# Fitting a nanobody to a GNAT family acetyltransferase

How can one binder satisfy a surface where greasy side chains, opposite charges and exposed backbone lie close together? That is the problem posed by this site on a GNAT family N-acetyltransferase from Bacteroidota, where helices meet strands and loops. The binder is a 120-residue nanobody. All structures and changes in binding described here come from computation, and none has been measured.

Target sequence: MYKTFETERLILKPTDLEDAEFILALLNTPKWLQFIGDRNVQNREDALHYIKTRILYQYERLGYGNYTVIRKEDGVKIGSCGLYDREGLEGIDIGFAFFPEYEGKGYGFEAASRILKAAIEDFSLKKIKAITNLENYASQKLLEKIGLVKVDKIKMHNDELFLFELSV

Starting nanobody: QVQLQESGGGLVQAGGSLRLSCAASGSIFSFLRNGWYRQAPGKQRELLASIYKRGNINYADSVKDRFTISRDNAKNTVYLQINSLKPEDTAVYYCNSLYEENEYLLQAYWGQGTQVTVSS

Predicted starting complex, target first:
């Protein structure tokens, strides 16, 4: 079994097949499509396939991956946060995405901060990266708050992105 | 809130040395990591050295063998000794410290920077 993490308000649970409806909904939010990109996940069956081939496959290889962020007070799945071995980027990057109704409440910082702590302490990562859209200012501010620093502008699939890094 | 204050910068001749300090004050948190950075005019901010609470130290290749990072835990102060300075080392030097706010959370803090100017 893979580790679950928690904060004061959140449980960060390893994403699994029971999260298919949640994954379908999250990957089709306007901000996901705008800043992360369409993964062509259109129904529950696509979401199951995405979980198997992208999420569970990474867990098997690395022991960490995408975490479903669950709010303790009511058990609602509010977003994702995780550590990713992303095609086209050397090393491990941290990422996060939340449903719009849960933004602006400090949940993103809370989840990302906890996952970064796990990256350093539980998974012994020495460098954590992040990539973000040039216009995703909220994401950039959050990354800076947890200690990542903009170090470059890179191209991935014809998109320009900021590269952030933290070396431990 | 933690506040970081850099000091020790200034004007120095090429070949000289400076000792930069990054002193933390305010609410005391568990130190996790410090990074010393610099930013020269027209360039991106560059990581020079980092020190982790368990003693791991890393240096950028550009400053390896000339710069030394160390920490005085009792004073909550991180130092960067910068030797054999060259005009291209001229920049504003910043410290960044990552603290554990509690068992769950990390937060990074930046100082205001200290100017280092190396004359020919």
């Amino acid at each position: 079994m893979y580790k679950t993490f928690e904060t004061e308000r959140l449980i960060l649970k390893p994403t699994d097949l029971e999260d298919a409806e949640f994954i379908l909904a999250l990957l089709n939010t306007p901000k996901w499509l705008q800043f992360i990109g369409d993964r062509n996940v259109q129904n529950r069956e696509d979401a199951l396939h995405y979980i198997k081939t992208r999420i569970l496959y990474q867990y098997e290889r690395l022991g960490y991956g995408n975490y479903t962020v669950i709010r303790k007070e009511d058990g609602v799945k509010i977003g994702s946060c995780g550590l990713y071995d992303r095609e086209g980027l050397e090393g491990i990057d941290i990422g996060f995405a939340f449903f719009p109704e849960y933004e602006g409440k400090g949940y993103g910082f809370e989840a990302a901060s906890r996952i970064l702590k796990a990256a350093i302490e539980d998974f012994s990562l020495k460098k954590i990266k992040a990539i973000t859209n040039l216009e995703n200012y909220a994401s950039q501010k959050l990354l800076e708050k947890i200690g990542l620093v903009k170090v470059d502008k890179i191209k991935m699939h014809n998109d320009e992105l900021f590269l952030f890094e933290l070396s431990v | 809130q933690v506040q970081l204050q850099e000091s020790g910068g200034g004007l120095v001749q090429a070949g000289g040395s400076l000792r930069l300090s990054c002193a933390a004050s305010g609410s005391i948190f568990s130190f996790l990591r410090n990074g010393w950075y610099r930013q020269a005019p027209g360039k991106q901010r560059e990581l020079l050295a980092s020190i982790y609470k368990r003693g791991n130290i890393n240096y950028a290749d550009s400053v390896k063998d000339r710069f030394t990072i160390s920490r005085d835990n009792a004073k909550n102060t991180v130092y960067l000794q910068i030797n054999s300075l060259k005009p291209e080392d001229t920049a504003v030097y910043y410290c960044n410290s990552l603290y554990e706010e509690n068992e769950y959370l990390l937060q990074a803090y930046w100082g205001q920077g200290t100017q280092v100017t190396v004359s020919s």

Residues are numbered sequentially along each chain, without an antibody numbering scheme. Every mutation is in the nanobody, and each candidate is built on and compared with the baseline, the best design up to that point.

## 1. Y104R

Tyr104 in CDR3 lies against the target's Glu6, Thr7, Glu8 and Arg114. What happens when arginine takes its place?

The mutation is predicted to be harmful. Arg104 loses that packing and, instead of pairing with either glutamate, ends up near the target's Lys72. The missing ring and the proximity of two positive charges probably both cost something. The baseline keeps its tyrosine.

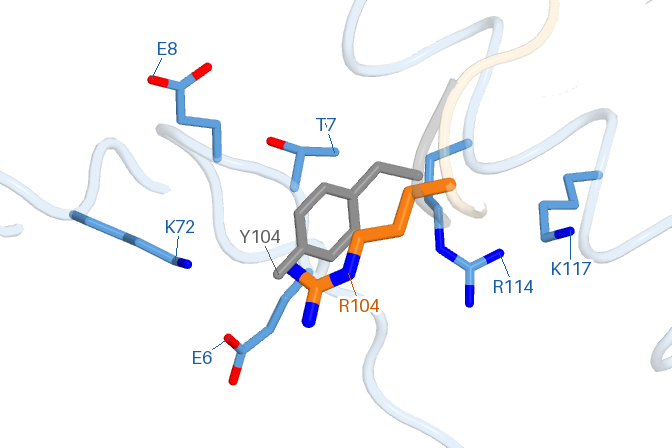
Y104R with target residues Glu6, Thr7, Glu8, Lys72, Arg114 and Lys117; in the close-ups, old side chains are gray, new ones orange and target residues blue. Throughout, dashed lines are the polar contacts of just the one model drawn; a bond that most other predictions lack is treated as absent in the text.

## 2. E100D

Glu100 in CDR3 forms a salt bridge with the target's Lys117 while sitting near its like-charged Glu121. How does a shorter acid fare?

It scores far below the baseline and is dropped. No reliable bound arrangement emerges, so its contacts are unknown. One possibility is that aspartate, a carbon shorter, cannot hold its charge in a suitable place between the lysine and the glutamate.

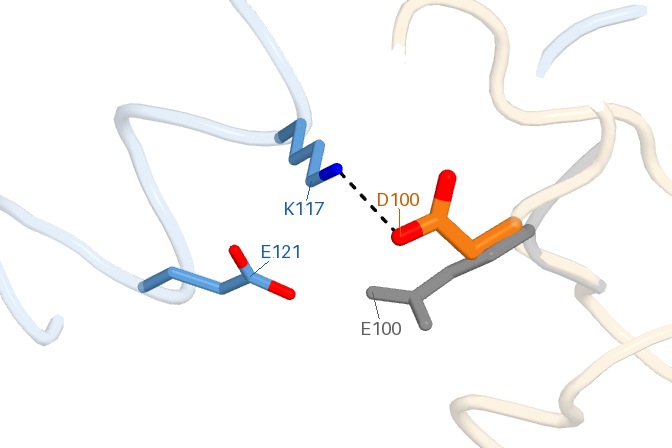
E100D beside the target's Lys117 and Glu121.

## 3. L32F

Leu32 in CDR1 only grazes Ile120 and Glu121 on a target helix. What does phenylalanine do here?

The modelled interaction gets much stronger. Phe32 rests against both residues, and its broad ring plausibly covers the isoleucine and the carbon stem of the glutamate, which leucine hardly reached. L32F enters the baseline.

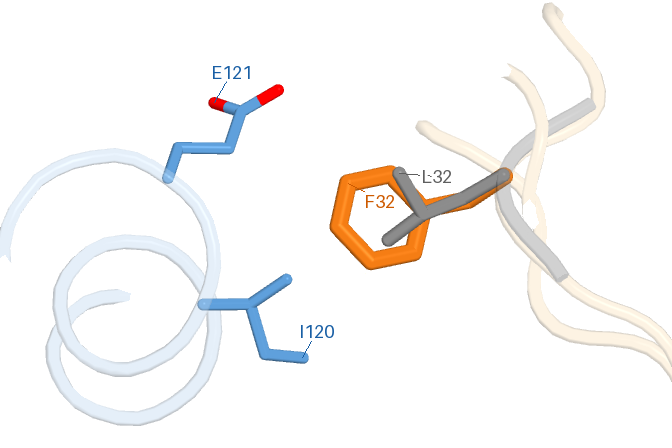
L32F beside the target's Ile120 and Glu121.

## 4. E100Y/L105R

In the present baseline, Glu100 is near the target's Glu121, and its CDR3 neighbour Leu105 leans on the target's Glu110. What follows from swapping them for tyrosine and arginine?

The pair is predicted to be very harmful, and the nanobody cannot be placed with confidence. Removing a repulsion and offering Glu110 a positive partner sounds attractive, but the bulkier side chains may disturb the loop. Neither can be blamed individually, and both are discarded.

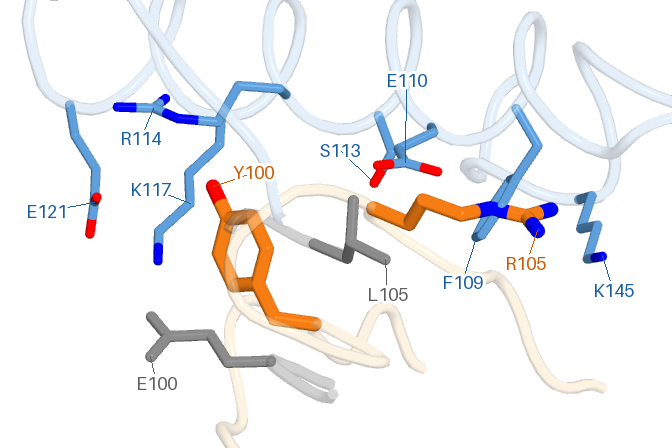
E100Y/L105R laid onto the earlier design's pose, with the target's Phe109, Glu110, Ser113, Arg114, Lys117, Glu121 and Lys145.

## 5. F32W

Phe32 covers the target's Ile120 and Glu121. How does the larger ring of tryptophan compare?

The modelled interaction becomes much weaker. Trp32 keeps both contacts and adds a hydrogen bond to Glu121, while framework residues Gln44 and Leu47 reach the target's Val151 and Ser167. However, the nanobody's Arg33 leaves Leu166, Tyr52 leaves Ile120, and Lys53 loses its salt bridge with Glu121. The extra bulk seems to shift the whole binder, so Phe32 stays.

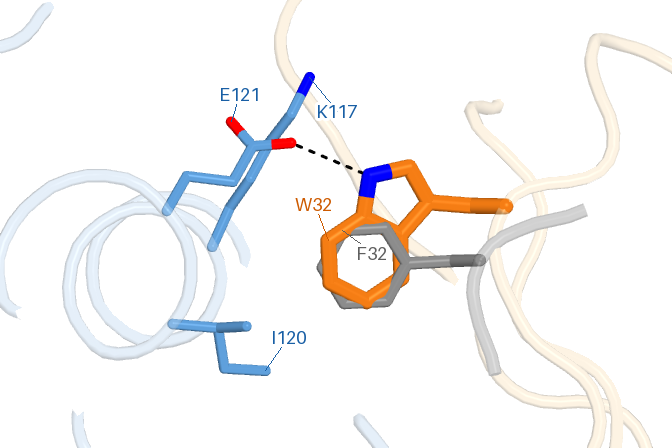
F32W with the target's Lys117, Ile120 and Glu121.

## 6. R33Y/N56R

Arg33 in CDR1 lies on the target's Leu166 and hydrogen-bonds to the backbone of its Ser167. Asn56 in CDR2 scarcely meets the target's Lys126. What is the effect of tyrosine and arginine, respectively?

This candidate scores above the baseline and replaces it. Tyr33 retains the hydrogen bond and spreads across Leu166, Ser167 and Val168, while Arg56 lies along Lys126 despite their like charges. A ring should suit this largely nonpolar stretch, although either mutation could supply the gain.

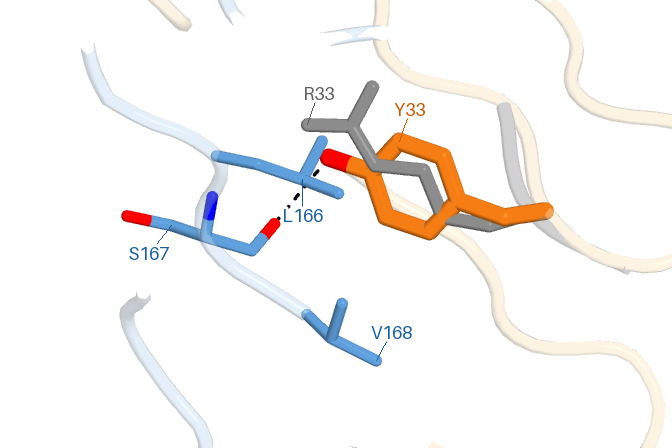
R33Y with the target's Leu166, Ser167 and Val168.

## 7. L105G/L106M

In CDR3, Leu105 contacts the target's Glu110 and Ser113. Leu106 touches the target's Lys117 and uses its backbone to hydrogen-bond to Ser113. What do glycine and methionine make of these positions?

Together they are predicted to be harmless, with no clear benefit. Gly105 only brushes Ser113, while Met106 keeps its predecessor's contacts and adds Leu116. A loss and a gain may cancel, or neither may matter much. The baseline is unchanged.

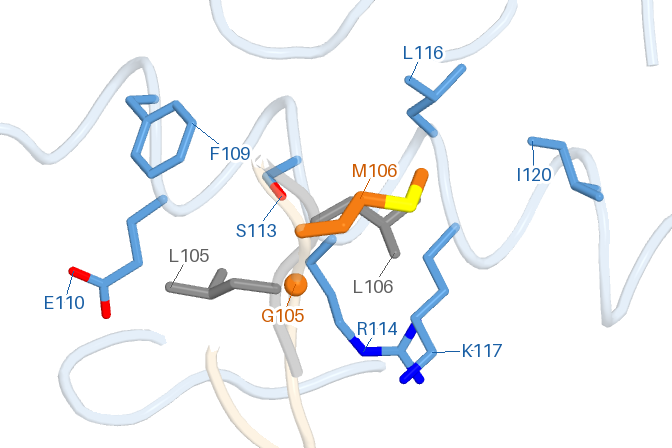
L105G/L106M with the target's Phe109, Glu110, Ser113, Arg114, Leu116, Lys117 and Ile120.

## 8. Y33M/S50E

Tyr33 spans the target's Leu166 to Val168 and bonds to the Ser167 backbone, while Ser50 in CDR2 sits at the fringe of Ser167 and Val168. How do methionine and glutamate perform in their places?

The candidate scores far below the baseline and is set aside. It yields no trustworthy complex to inspect. Losing the ring, pushing a charge against a mostly nonpolar surface, or both could be responsible.

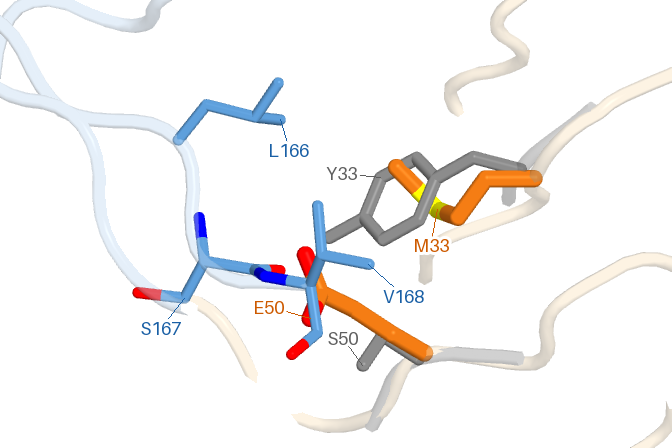
Y33M/S50E laid onto the earlier design's pose, with the target's Leu166, Ser167 and Val168.

## 9. S50T

Ser50 makes only glancing contact with the target's Ser167 and Val168. Does the extra methyl group of threonine matter?

The modelled interaction is essentially unchanged. Thr50 touches the same residues just as lightly, suggesting that the methyl fits but finds little to cover. Serine remains in the baseline.

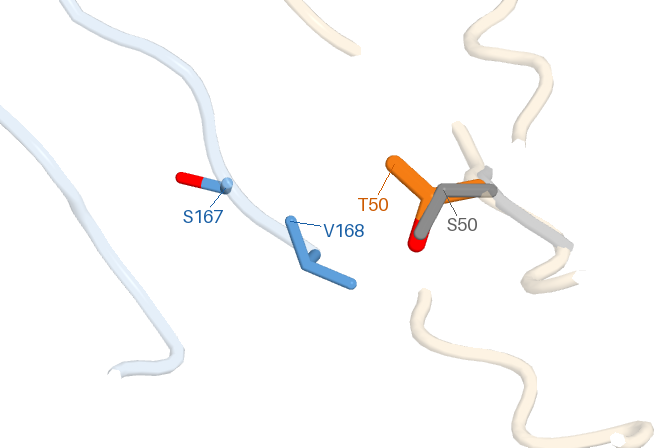
S50T beside the target's Ser167 and Val168.

## 10. Y33F/N96R

Tyr33 covers the target's Leu166 to Val168 with a hydrogen bond to Ser167, and Asn96 at the base of CDR3 bonds to the backbone of the target's Gly147. What comes of phenylalanine and arginine here?

The combination is predicted to be harmful and is not kept. Phe33 preserves the packing but loses the hydrogen bond. Arg96 bonds to the backbones of Glu144 and Gly147 and presses on Gly147 and Val149, while the nanobody's Leu105 slips off Ser113. The missing hydroxyl or the cost of accommodating arginine might outweigh these additions.

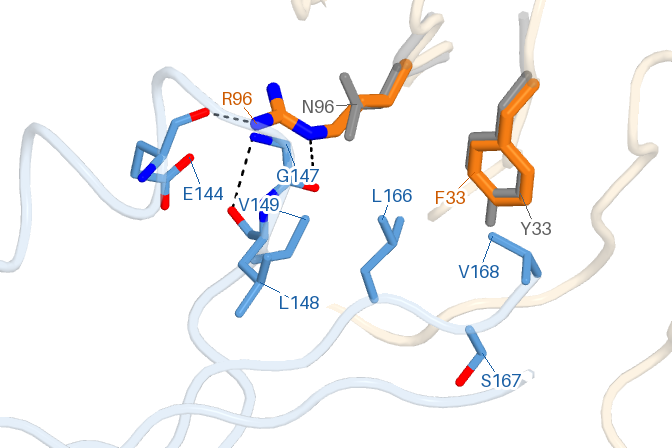
Y33F/N96R with the target's Glu144, Gly147, Leu148, Val149, Leu166, Ser167 and Val168.

## 11. Y52R

Tyr52 in CDR2 rests on the target's Ile120 and Val168. What happens with arginine between these hydrophobic residues?

The candidate scores about level with the baseline, which stands. Arg52 keeps Val168 but gives up Ile120, and the nanobody's Leu105 picks up the target's Arg114. A ring appears dispensable here, perhaps because arginine's carbon chain can also serve against the valine.

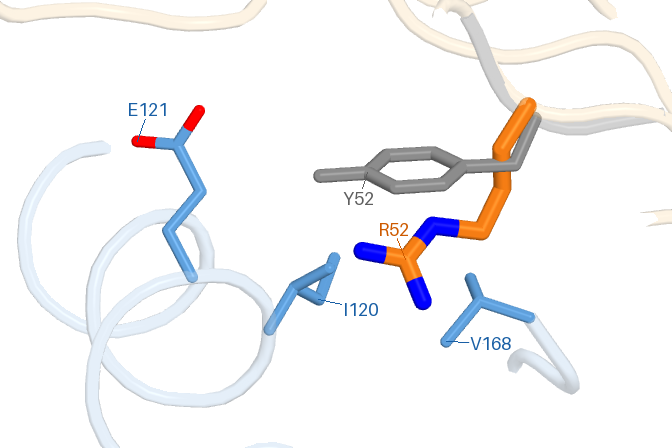
Y52R with the target's Ile120, Glu121 and Val168.

## 12. Q107I

Gln107 in CDR3 lies against the target's Phe109. How does nonpolar isoleucine compare?

The mutation is predicted to be neutral and is not carried forward. Ile107 touches both Phe109 and Lys145. The contacts do not explain why this wider reach brings no gain.

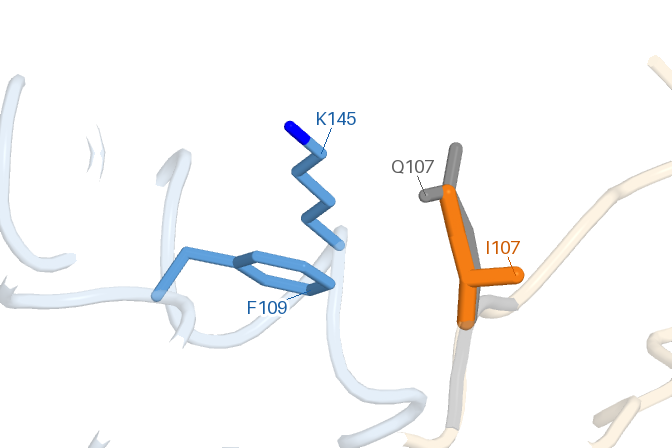
Q107I with the target's Phe109 and Lys145.

## 13. Y52I/E103G

Tyr52 contacts the target's Ile120 and Val168, and Glu103 in CDR3 hydrogen-bonds through its backbone to the target's Lys117. What results from shrinking them to isoleucine and glycine?

The modelled interaction gets stronger, and this candidate becomes the baseline. Ile52 touches only Val168, and Gly103 keeps the backbone bond. The nanobody's Leu105 now packs against Lys117, and its Lys53 approaches that same positive charge. Tyr33 loses its bond and packing with Ser167, while Arg56 no longer has its charge close to Lys126. The smaller residues may let the loops settle differently, but their contributions cannot be separated.

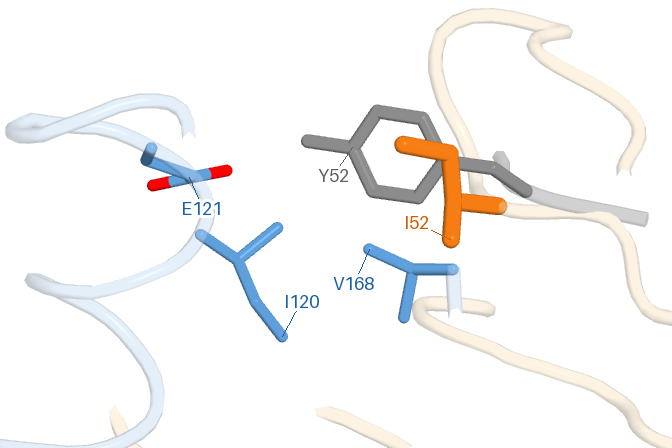
Y52I with the target's Ile120, Glu121 and Val168.

## 14. S50D/A108V

Ser50 now hydrogen-bonds to the backbone of the target's Ser167, and Ala108 in CDR3 forms a backbone-to-backbone bond with the target's Lys145. How do aspartate and valine fare?

They are predicted to be very harmful, leaving the binding mode uncertain. Both sites lie close to target backbone, where a new charge or a branched side chain may be hard to accommodate. Either could be the cause, and neither is retained.

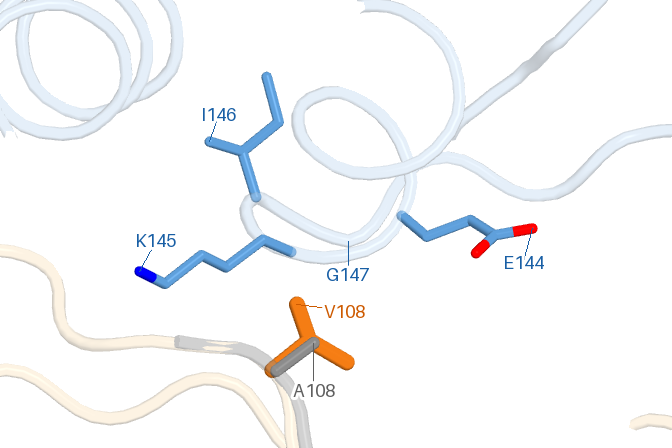
A108V laid onto the earlier design's pose, with the target's Glu144, Lys145, Ile146 and Gly147.

## 15. Y33L/R56E

Tyr33 sits on the target's Leu166 and Val168, and Arg56 on its Lys126. What does a leucine at 33 do alongside a charge reversal at 56?

The modelled interaction weakens, so the baseline holds. Leu33 keeps both partners, and Glu56 forms a salt bridge with Lys126. The nanobody's Arg54 bonds to the Ile120 backbone but nears the positive Lys126, and Glu100 gains packing on Lys117 as Leu105 loses it. An exposed salt bridge may be too little to offset a smaller side chain at 33 and these shifts.

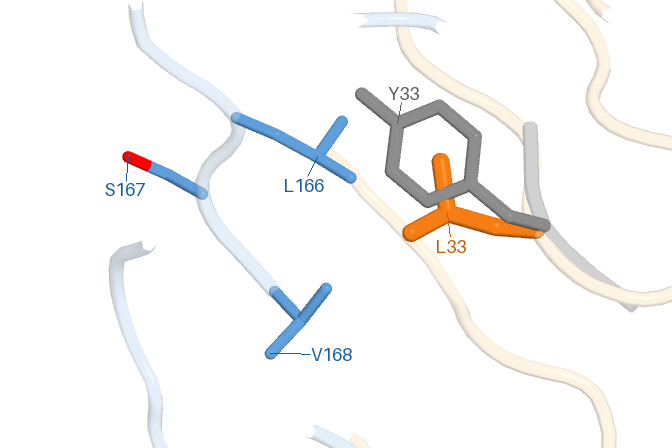
Y33L with the target's Leu166, Ser167 and Val168.

## 16. Y104F/L106Y

Tyr104 rests on the target's Thr7, while Leu106 just reaches its Phe109. What is the effect of phenylalanine at 104 and tyrosine at 106?

The candidate scores below the baseline and is dropped. Phe104 moves to Phe109 and Glu110, and Tyr106 also settles on Phe109. The nanobody's Glu100 and Leu105 gain packing on Lys117 and Leu116, respectively, but Gly103 loses its backbone bond to Lys117. CDR3 appears to rearrange unfavorably, through either mutation or both.

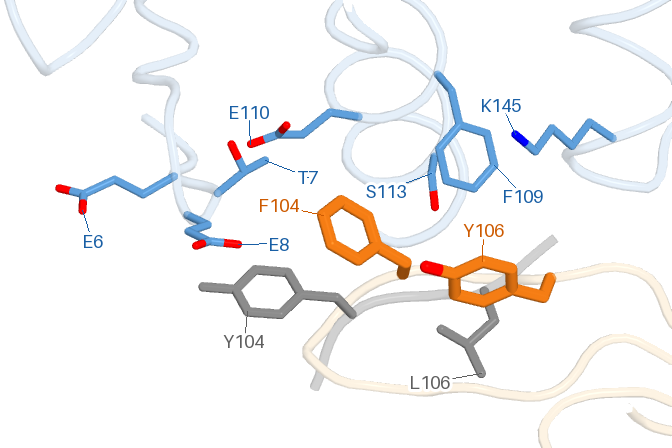
Y104F/L106Y with the target's Glu6, Thr7, Glu8, Phe109, Glu110, Ser113 and Lys145.

## The resulting design

The best design overall is candidate 13, carrying L32F/R33Y/Y52I/N56R/E103G. It is predicted to bind much more strongly than the starting nanobody, with a confidently modelled interface.

Final nanobody: QVQLQESGGGLVQAGGSLRLSCAASGSIFSFFYNGWYRQAPGKQRELLASIIKRGRINYADSVKDRFTISRDNAKNTVYLQINSLKPEDTAVYYCNSLYEENGYLLQAYWGQGTQVTVSS

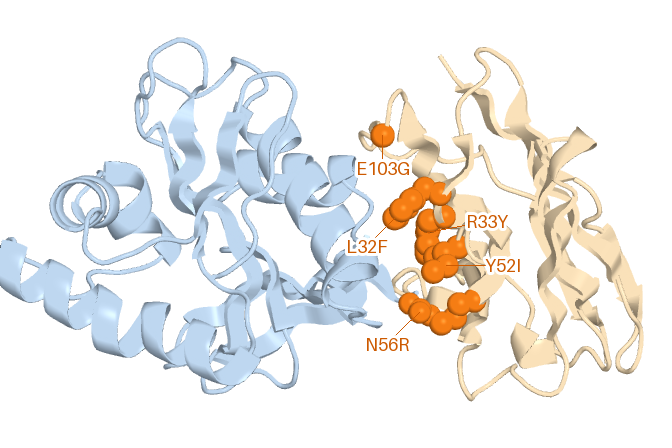
The final complex, with the target pale blue, the nanobody pale orange and side chains that differ from the start as orange spheres.

## What this target wants

The predictions favor nonpolar cover of the right size. The clearest case is phenylalanine at binder position 32, over the target's Lys117, Ile120 and Glu121, where leucine seems too small and tryptophan too large. Tyrosine is favored at 33, against Leu166 and Val168, though it was only ever changed together with another position. Position 52 needs no ring to meet Val168, and framework residues Tyr37 and Trp110 cover the target's Val149.

The modelled polar anchors are salt bridges from the binder's Glu100 to Lys117 and from Lys53 to Glu121. Hydrogen bonds involving backbone link its Ser50 to Ser167, Gly103 to Lys117 and Ala108 to Lys145. A small, neutral residue at 50 and alanine at 108 are the cautious choices, as is tyrosine at 104 against the target's Thr7.

The predictions argue against aspartate at 100, arginine at 104 and, less certainly, acids at 50. They also discourage adding a hydrogen bond or salt bridge when it comes at the expense of contacts already in place.